# Engineering an antibody Fv against a YokE-like PH domain

The target, a YokE-like PH domain-containing protein from Bacillaceae: MKAIYSQPYLIVNREIINNEQIYLQSEKYIFLFVDQIITSKDKFNIEEVLDLSYKLLSTNYCLLYLHTNQGIFTYKVESPPDKFIEEFVKLKRTY

The starting Fv: VH: EVQLVESGGGLVQPGGSLRLSCAASGFDEHVLKFHWVRQAPGKGLEWVASINDDTDSPSYADSVKGRFTISADTSKNTAYLQMNSLRAEDTAVYYCAREVFFDYPDSTKDDDKTFYWGQGTLVTVSS VL: DIQMTQSPSSLSASVGDRVTITCRASQSILNDLAWYQQKPGKAPKLLIYSGTKTQSGVPSRFSGSRSGTDFTLTISSLQPEDFATYYCQQHGSTPYTFGQGTKVEIK

Predicted starting complex, target first:
Amino acid sequence: MKAIYSQPYLIVNREIINNEQIYLQSEKYIFLFVDQIITSKDKFNIEEVLDLSYKLLSTNYCLLYLHTNQGIFTYKVESPPDKFIEEFVKLKRTY
Amino acid sequence: EVQLVESGGGLVQPGGSLRLSCAASGFDEHVLKFHWVRQAPGKGLEWVASINDDTDSPSYADSVKGRFTISADTSKNTAYLQMNSLRAEDTAVYYCAREVFFDYPDSTKDDDKTFYWGQGTLVTVSS
Amino acid sequence: DIQMTQSPSSLSASVGDRVTITCRASQSILNDLAWYQQKPGKAPKLLIYSGTKTQSGVPSRFSGSRSGTDFTLTISSLQPEDFATYYCQQHGSTPYTFGQGTKVEIK
Repeated sequence: MKAIYSQPYLIVNREIINNEQIYLQSEKYIFLFVDQIITSKDKFNIEEVLDLSYKLLSTNYCLLYLHTNQGIFTYKVESPPDKFIEEFVKLKRTY
Repeated sequence: EVQLVESGGGLVQPGGSLRLSCAASGFDEHVLKFHWVRQAPGKGLEWVASINDDTDSPSYADSVKGRFTISADTSKNTAYLQMNSLRAEDTAVYYCAREVFFDYPDSTKDDDKTFYWGQGTLVTVSS
Repeated sequence: DIQMTQSPSSLSASVGDRVTITCRASQSILNDLAWYQQKPGKAPKLLIYSGTKTQSGVPSRFSGSRSGTDFTLTISSLQPEDFATYYCQQHGSTPYTFGQGTKVEIK
């Protein structure tokens, strides 16, 4: 099965190493399929995701919001996810 | 089935340029990135660059930043590595690798990436 | 940058032996680790993905395991065709990094 689009995002983990708080980031993906959105944290039927929006926090990253019938799910992305949102909008119009 | 074919390697003098190509085909999986990985004679593997298919966002190893440029033509499923200002230490076999995402059923959400590799193309930088 | 410390750098073993190779990541990489086999003059071949999962077509004698930042490749009964150099690779964050390799030789 192929995704329509794969949006990279960052998982941020805090760890304590030698009594120091270290922030670690790993790249994961939000996959847009015809019938669902799958991330490393969550899985949504496409009908559950009502809208996508983002907030620019700096020149280097944004918060991407998935507005769902179960609440808002937030993902850190490195740049405005315009292509992902465009593909989502296209898909919703065919529903 | 899956094929990755590198080309463009050869002998070049220090300060010269080469452009490598990687033609990929035959994937059933969702493609994520192209990678270039090199191996100097008798040495281990070193990641050089990657480019994301969907976002078109490149990344580079510090050793090649400013000298190498990765690009992709997604309509042809082909990646390129433009190598400028070549140095003797750039001598290596250059492999193309294709990062893909495995689909359900045996995957966890975190763990599904896999990689296909080409056979490599030799780049020799020597005066 | 994430350093991958692979051990041993080489080992000698007989056909039928159980072989264990380890990689330690300098920080957490979740399950974003692959194991490769490379024979002389050939491209690396993926054996294990996601730390513990065996790639299609790889013999069942190969297995991967994880304990925190320590990853282990195990060959349960070494075969003549397993004579090769093995590498681990983290792909959780750029730059992606490899262990220095483990050369497995026949005793």

Every structure and outcome here was computed, and none was measured. HC and LC mark the antibody's heavy and light chains, each numbered sequentially; residues without either label belong to the target.

## The site

The starting Fv lay across the target's N-terminus and nearby strands. HC His30 and HC Asp54 hydrogen-bonded to the stretch from Ala3 to Ser6, while HC Leu32 and HC Phe101 covered an aromatic patch formed by Tyr29 and Phe31. Beside it, Glu27 formed a salt bridge with HC Lys33, and Lys28 with LC Asp32. Each trial was built on and compared with the incumbent, the best design so far.

## Trial 1: HC F27Y/D103V and LC Q27V/G92Y

These four swaps scored below the starting design. Originally HC Phe27 grazed Lys2, HC Asp103 rested against Met1, LC Gln27 lay on Leu24, and LC Gly92 shared a backbone hydrogen bond with Glu27. The variant could not be placed reliably, so its contacts offered no explanation.

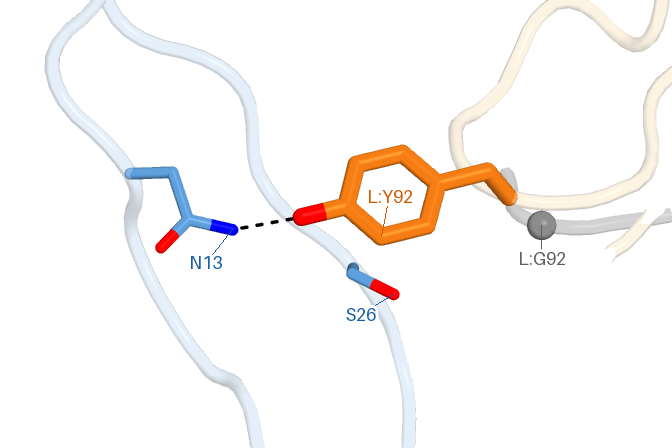
LC G92Y near target Asn13 and Ser26, with the old side chain gray, the new one orange and target residues blue. The close-ups each come from a single predicted structure, whose polar contacts are dashed; the text follows the consensus of the predictions, so the two can differ.

## Trial 2: HC D54Y

HC D54Y, in CDR-H2, was predicted to bind worse. The aspartate had hydrogen-bonded to Tyr5 and to both the backbone and side chain of Ser6. With tyrosine, no dependable pose emerged. Losing those polar contacts may have been costly in this setting.

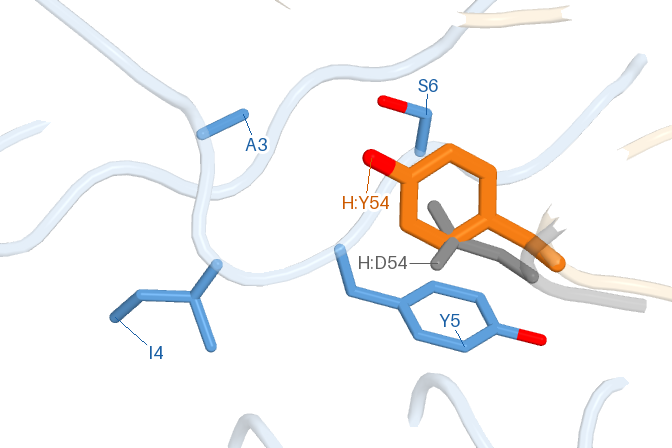
HC D54Y beside target Ala3, Ile4, Tyr5 and Ser6.

## Trial 3: HC K109R

HC K109R, in CDR-H3, scored level with the incumbent and was not kept. Lysine had brushed Ser40 and Lys41, and arginine brushed only Ser40. One long cation replaced another without engaging the loop.

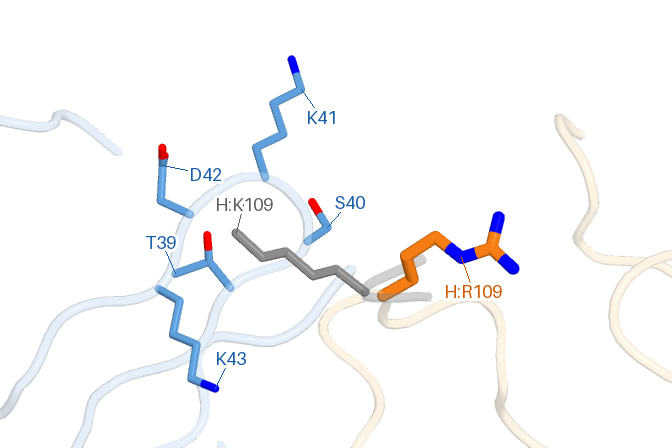
HC K109R beside the target segment from Thr39 to Lys43.

## Trial 4: HC K109T

HC K109T left the score essentially unchanged, and the starting design remained the incumbent. Threonine made a backbone-to-backbone hydrogen bond with Ser40, where lysine had made only glancing contact. The positive charge therefore seemed dispensable, and the new bond brought no evident gain.

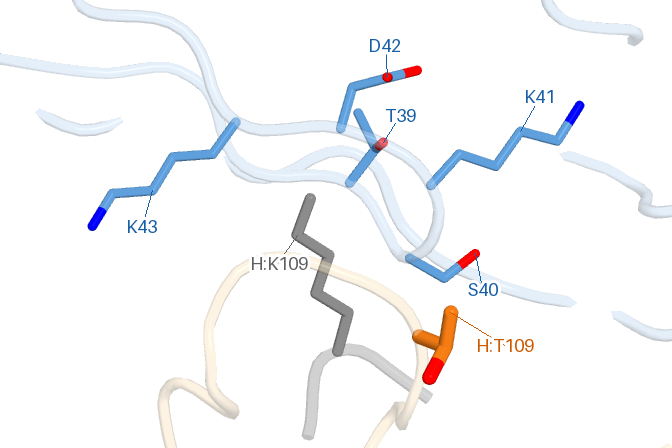
HC K109T beside target Thr39, Ser40, Lys41, Asp42 and Lys43.

## Trial 5: HC D28P/L32E/F101L/D103Y

This combination was far inferior by the score. HC Asp28 and HC Asp103 had bordered the N-terminus, while HC Leu32 and HC Phe101 had covered the aromatic patch. The new pose was uncertain. Putting a charged glutamate against Tyr29 and Phe31 was a plausible liability, but it was not tested alone.

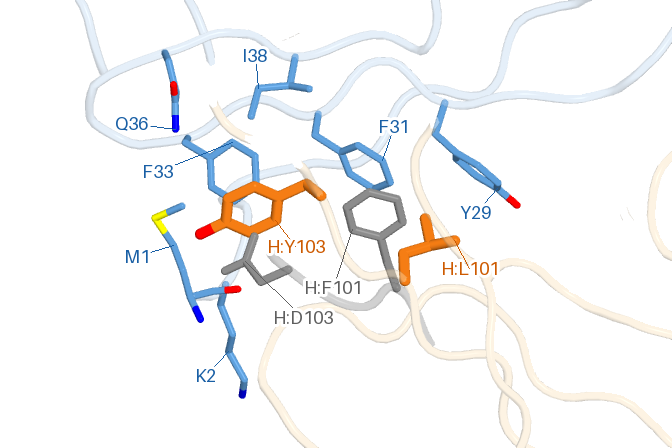
HC D103Y and F101L, laid onto the earlier pose, near target Met1, Tyr29, Phe31 and Phe33.

## Trial 6: HC E29L/L32V/D103I and LC L30M

Predicted binding was much worse with these swaps. They altered the side chains meeting Tyr29 and Phe31 (HC Leu32) and Met1 (HC Asp103), along with two peripheral residues, HC Glu29 and LC Leu30. Although the surface became more hydrophobic, no trustworthy pose resulted, and the cause stayed unresolved.

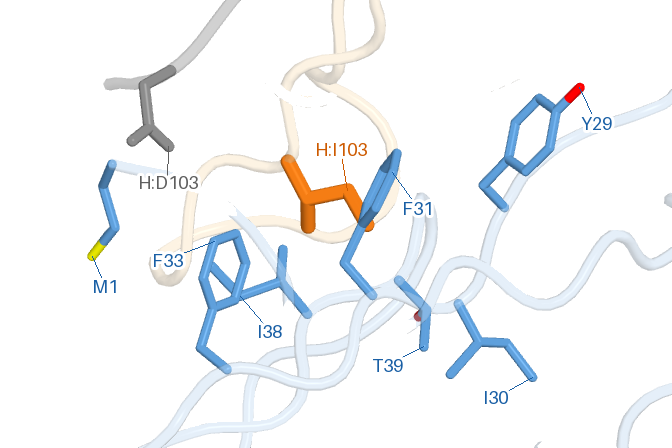
HC D103I, laid onto the earlier pose, near target Met1, Tyr29, Phe31 and Phe33.

## Trial 7: HC K109Y and LC S93R

The pair scored above the starting design and became the incumbent. HC Tyr109 hydrogen-bonded to the Tyr29 backbone and lay against Phe31, Thr39 and Ser40, where lysine had only skimmed the loop. In CDR-L3, LC Arg93 rested on Gln25, which serine had scarcely reached. A ring tipped with a hydroxyl could suit this mixed surface in a way arginine and threonine had not, although either swap might have supplied the gain.

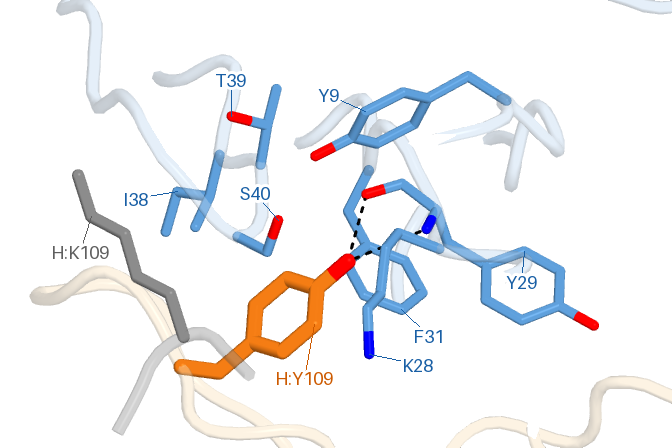
HC K109Y among target Tyr29, Phe31, Thr39 and Ser40.

## Trial 8: HC D28T/V31A/D54Y/F101V

This set was superior by the score, and all four swaps were carried forward. HC Thr28 made a backbone hydrogen bond with Lys2, which aspartate had only grazed. HC Tyr54 gave up the aspartate's hydrogen bonds and lay against Tyr5 and Ser6. HC Val101 kept contact with Phe31, and HC position 31 made no lasting contact before or after.

The unchanged HC Tyr104 now reached Ala3 and Phe31, perhaps because the smaller valine left room, while HC Tyr109 lost its packing against Ser40. Since HC D54Y alone had scored below the start, either its effect depended on context or its companions outweighed it.

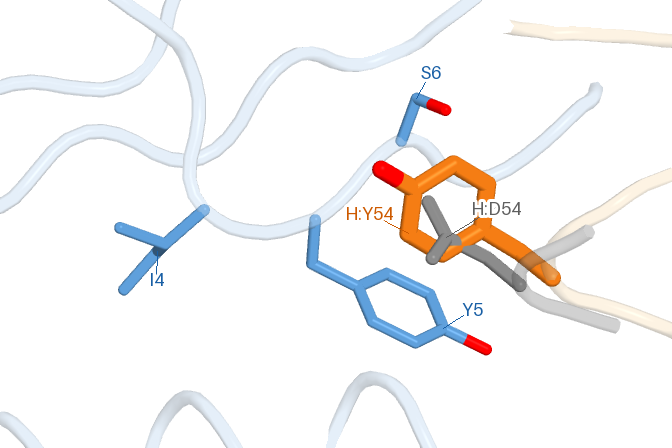
HC D54Y beside target Ile4, Tyr5 and Ser6.

## Trial 9: HC Y54F

HC Y54F was predicted to bind better and gave a new incumbent. Phenylalanine kept the ring against Tyr5 and Ser6 and restored a backbone hydrogen bond with Tyr5. Elsewhere, HC Asn52 bonded to Tyr29, and HC Tyr104 traded packing against Ala3 for packing and a hydrogen bond with Met1. The tyrosine hydroxyl had made no hydrogen bond to the target, so removing it probably let the loop seat more comfortably.

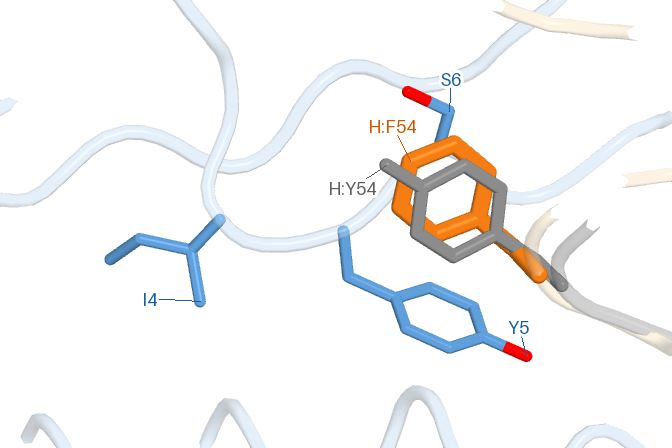
HC Y54F beside target Ile4, Tyr5 and Ser6.

## Trial 10: HC Y104W and LC G92R

Together these swaps scored far below the incumbent. HC Tyr104 had bonded to the Met1 and Ala3 backbones and nestled against Met1, Phe31 and Phe33. Tryptophan, bulkier and lacking the hydroxyl, held no stable contact. LC Arg92 bonded to Gln25 and Ser26 but lost the backbone bond to Glu27. The pose shifted and HC His30 let go of Ala3, a disruption either swap could have begun.

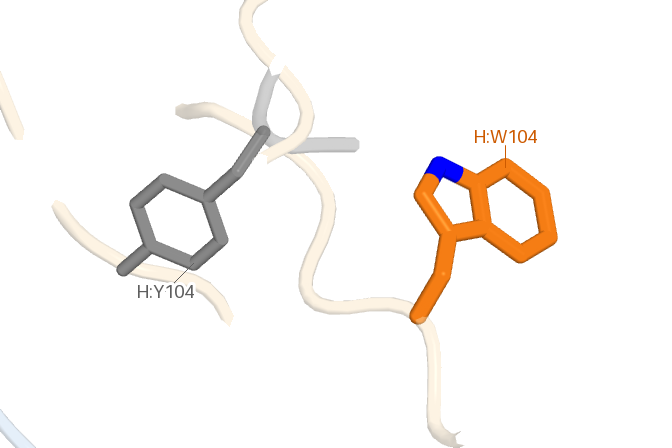
HC Y104W, with the old binder laid onto the new pose and no target residue close enough to be drawn.

## Trial 11: HC E99H

HC E99H, at the base of CDR-H3, was markedly inferior by the score. Neither side chain made a persistent target contact, so direct contacts did not explain the result. However, the bonds from HC Asn52 to Tyr29 and from HC Tyr104 to Met1 disappeared. The glutamate may have supported the loop's shape from within.

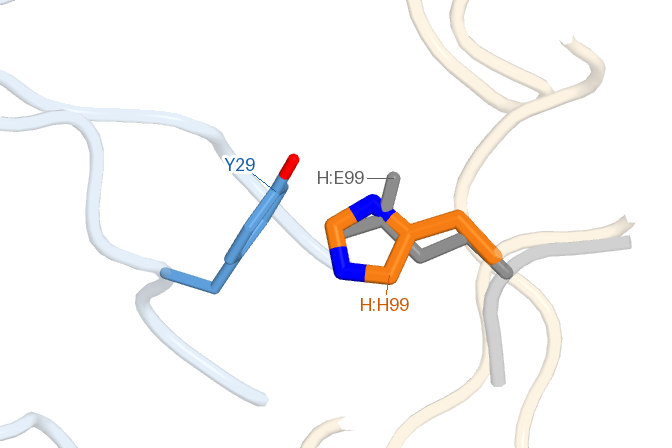
HC E99H near target Tyr29.

## Trial 12: HC H30V/T108G

The double swap was predicted to bind far worse. HC His30, in CDR-H1, had bonded to Ser6 and the Ala3 backbone while touching Lys2, Ala3 and Phe31. HC Thr108 had merely skirted Ser40. No credible pose was obtained. Valine lacks histidine's polar ring and glycine can loosen a loop, but this trial could not separate the effects.

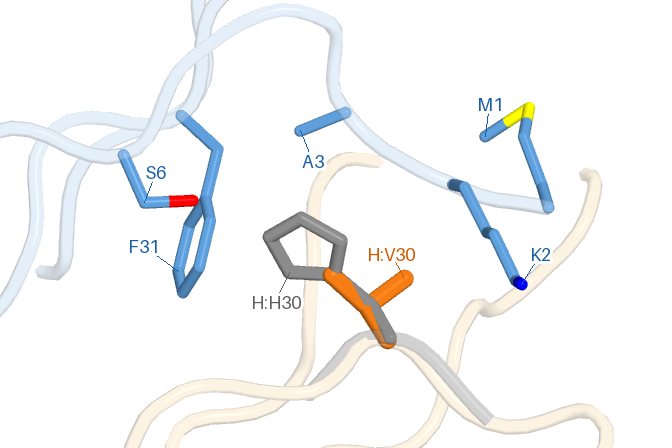
HC H30V, laid onto the earlier pose, near target Lys2, Ala3, Ser6 and Phe31.

## Trial 13: HC D56W/K113F and LC Q27Y/G92N

These swaps fell far below the incumbent in score. HC Trp56 lost the aspartate's salt bridge with Lys83 and found no replacement. The others added contacts: HC Phe113 reached Phe31 as well as Tyr29, LC Tyr27 spread over Ile17, Ile22 and Leu24, and LC Asn92 bonded to Ser26 while retaining Glu27. The additions may not have repaid the lost salt bridge and HC Tyr104's release of Met1.

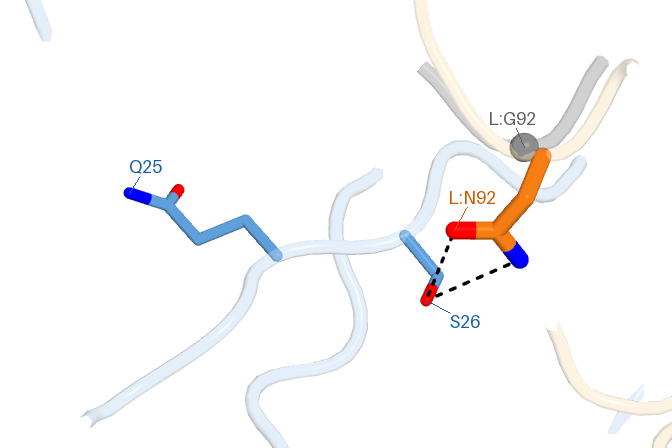
LC G92N beside target Gln25 and Ser26.

## Trial 14: HC H30V

On its own, HC H30V was also far inferior by the score. Valine touched Phe31 and Phe33 but could not reproduce the hydrogen bonds to Ala3 and Ser6. HC Tyr104 lost its bond to Met1, and HC Asn52 its bond to Tyr29. The histidine appeared to anchor the N-terminal stretch, and its loss could have sufficed to explain trial 12.

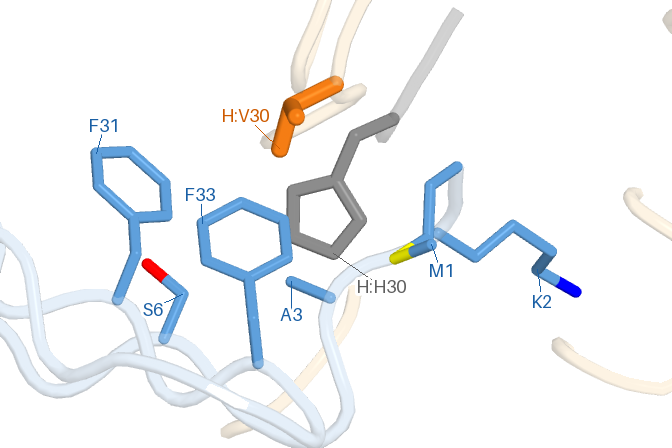
HC H30V among target Ala3, Ser6, Phe31 and Phe33.

## Trial 15: HC S107G

Predicted binding was much worse for HC S107G, in CDR-H3. Serine had no regular target contact, and glycine only brushed Gln36, Ile38 and Lys43. Yet HC His30 lost its bond to Ala3, and HC Tyr104 its bond to Met1. The effect was presumably indirect, perhaps through a more flexible loop.

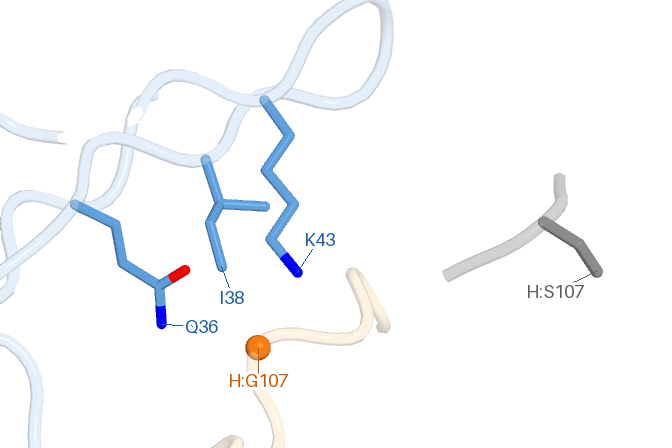
HC S107G, with the old binder laid onto the new pose, near target Gln36, Ile38 and Lys43.

## Trial 16: HC F54L/P105V and LC S28N/G92T

The variant scored far below the incumbent. HC Leu54 still touched Tyr5 but lost the backbone bond and the contact with Ser6. HC Val105 abandoned the proline's seat against Phe31, Ile38, Thr39 and Ser40. LC Asn28 exchanged Tyr23 and Leu24 for a bond to Glu15, while LC Thr92 added a bond to Ser26. The pose moved and the Lys83 salt bridge broke, so no single swap could be blamed.

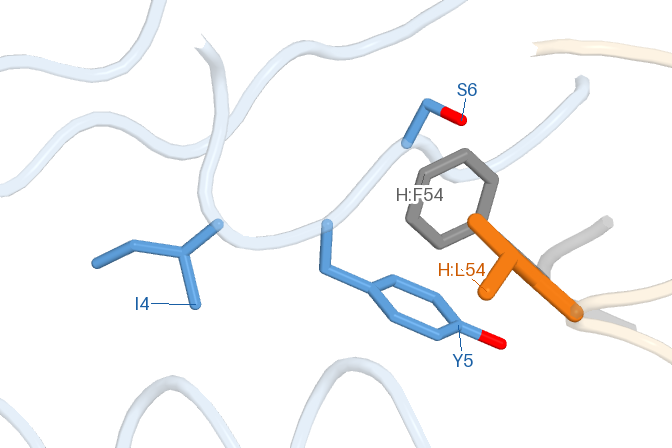
HC F54L beside target Ile4, Tyr5 and Ser6.

## Trial 17: HC P105R

HC P105R was predicted to bind worse. Arginine formed a salt bridge with Asp35, bonded to Gln36 and Lys43, and lay against Phe33 and Ile38. It surrendered the proline's contacts with Phe31, Thr39 and Ser40, and the bonds from HC His30 to Ala3 and HC Tyr104 to Met1 were lost. Proline's compact, rigid ring probably helped position the neighboring tyrosine.

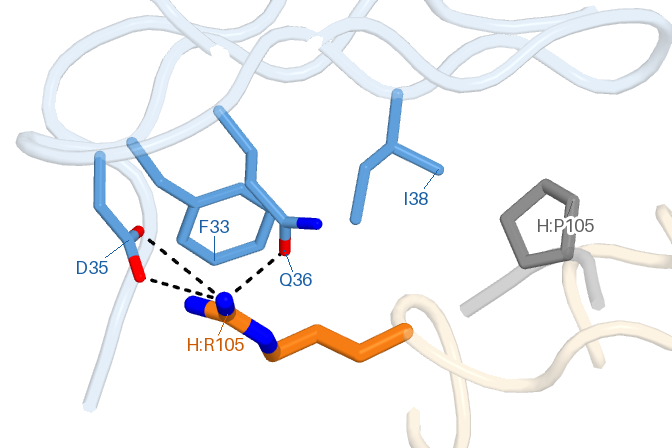
HC P105R, with the old binder laid onto the new pose, near target Phe33, Asp35, Gln36 and Ile38.

## Trial 18: HC L32I/F54Y

This pair was inferior by the score. HC Ile32 touched Tyr29 as leucine had, and HC Tyr54 kept the phenylalanine's contacts. However, HC Asn52 lost Tyr29 and HC Tyr104 slipped from Met1 back to Ala3. This undid much of trial 9, suggesting that the hydroxyl was again unfavorable, though isoleucine may have contributed.

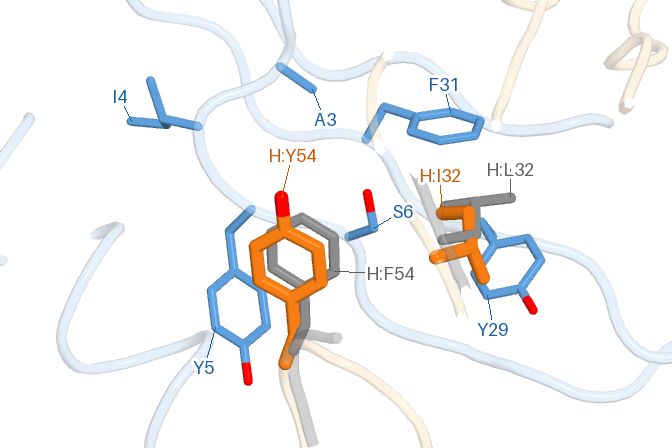
HC F54Y and L32I near target Tyr5, Ser6, Tyr29 and Phe31.

## The best design

The incumbent from trial 9 was the best overall, carrying HC D28T/V31A/D54F/F101V/K109Y and LC S93R. It scored far above the start, and its interface was predicted with confidence.

Its sequence: VH: EVQLVESGGGLVQPGGSLRLSCAASGFTEHALKFHWVRQAPGKGLEWVASINDFTDSPSYADSVKGRFTISADTSKNTAYLQMNSLRAEDTAVYYCAREVVFDYPDSTYDDDKTFYWGQGTLVTVSS VL: DIQMTQSPSSLSASVGDRVTITCRASQSILNDLAWYQQKPGKAPKLLIYSGTKTQSGVPSRFSGSRSGTDFTLTISSLQPEDFATYYCQQHGRTPYTFGQGTKVEIK

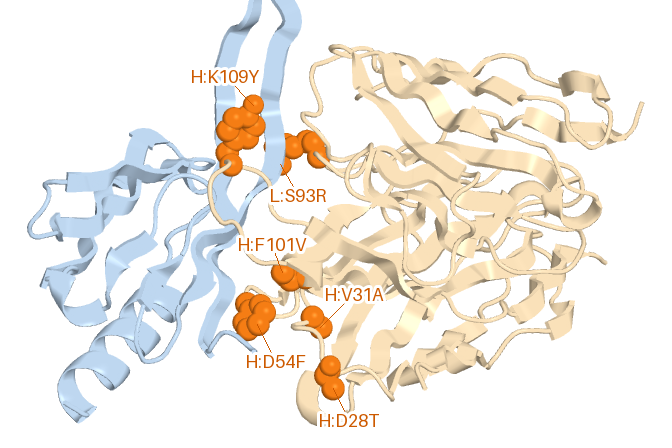
The final complex, with the target pale blue, the binder pale orange and side chains that differ from the start as orange spheres.

## What the target wants from a binder

Along the N-terminal stretch, the predictions favored rings able to hydrogen-bond: HC His30 for Ala3 and Ser6, and HC Tyr104 for Met1 and Ala3. Against Tyr5, they preferred phenylalanine to tyrosine at HC position 54. The aromatic patch and adjacent loop were covered by hydrophobic or aromatic side chains at HC Leu32, Val101, Pro105 and Tyr109.

Complementary charges completed the modelled interface, pairing HC Lys33 with Glu27, HC Asp56 with Lys83, HC Asp111 and LC Asp32 with Lys28, and LC Arg93 with Glu78. LC Gly92 supplied a backbone bond to Glu27; every variant replacing it scored lower, though always with other swaps present.

The predictions argued against trading HC His30's hydrogen bonds for hydrophobic contact, and against disturbing CDR-H3 at HC Glu99, Pro105 or Ser107, even where the residue made no lasting target contact. New contacts generally did not pay when they came at the expense of the hold on the target's N-terminus.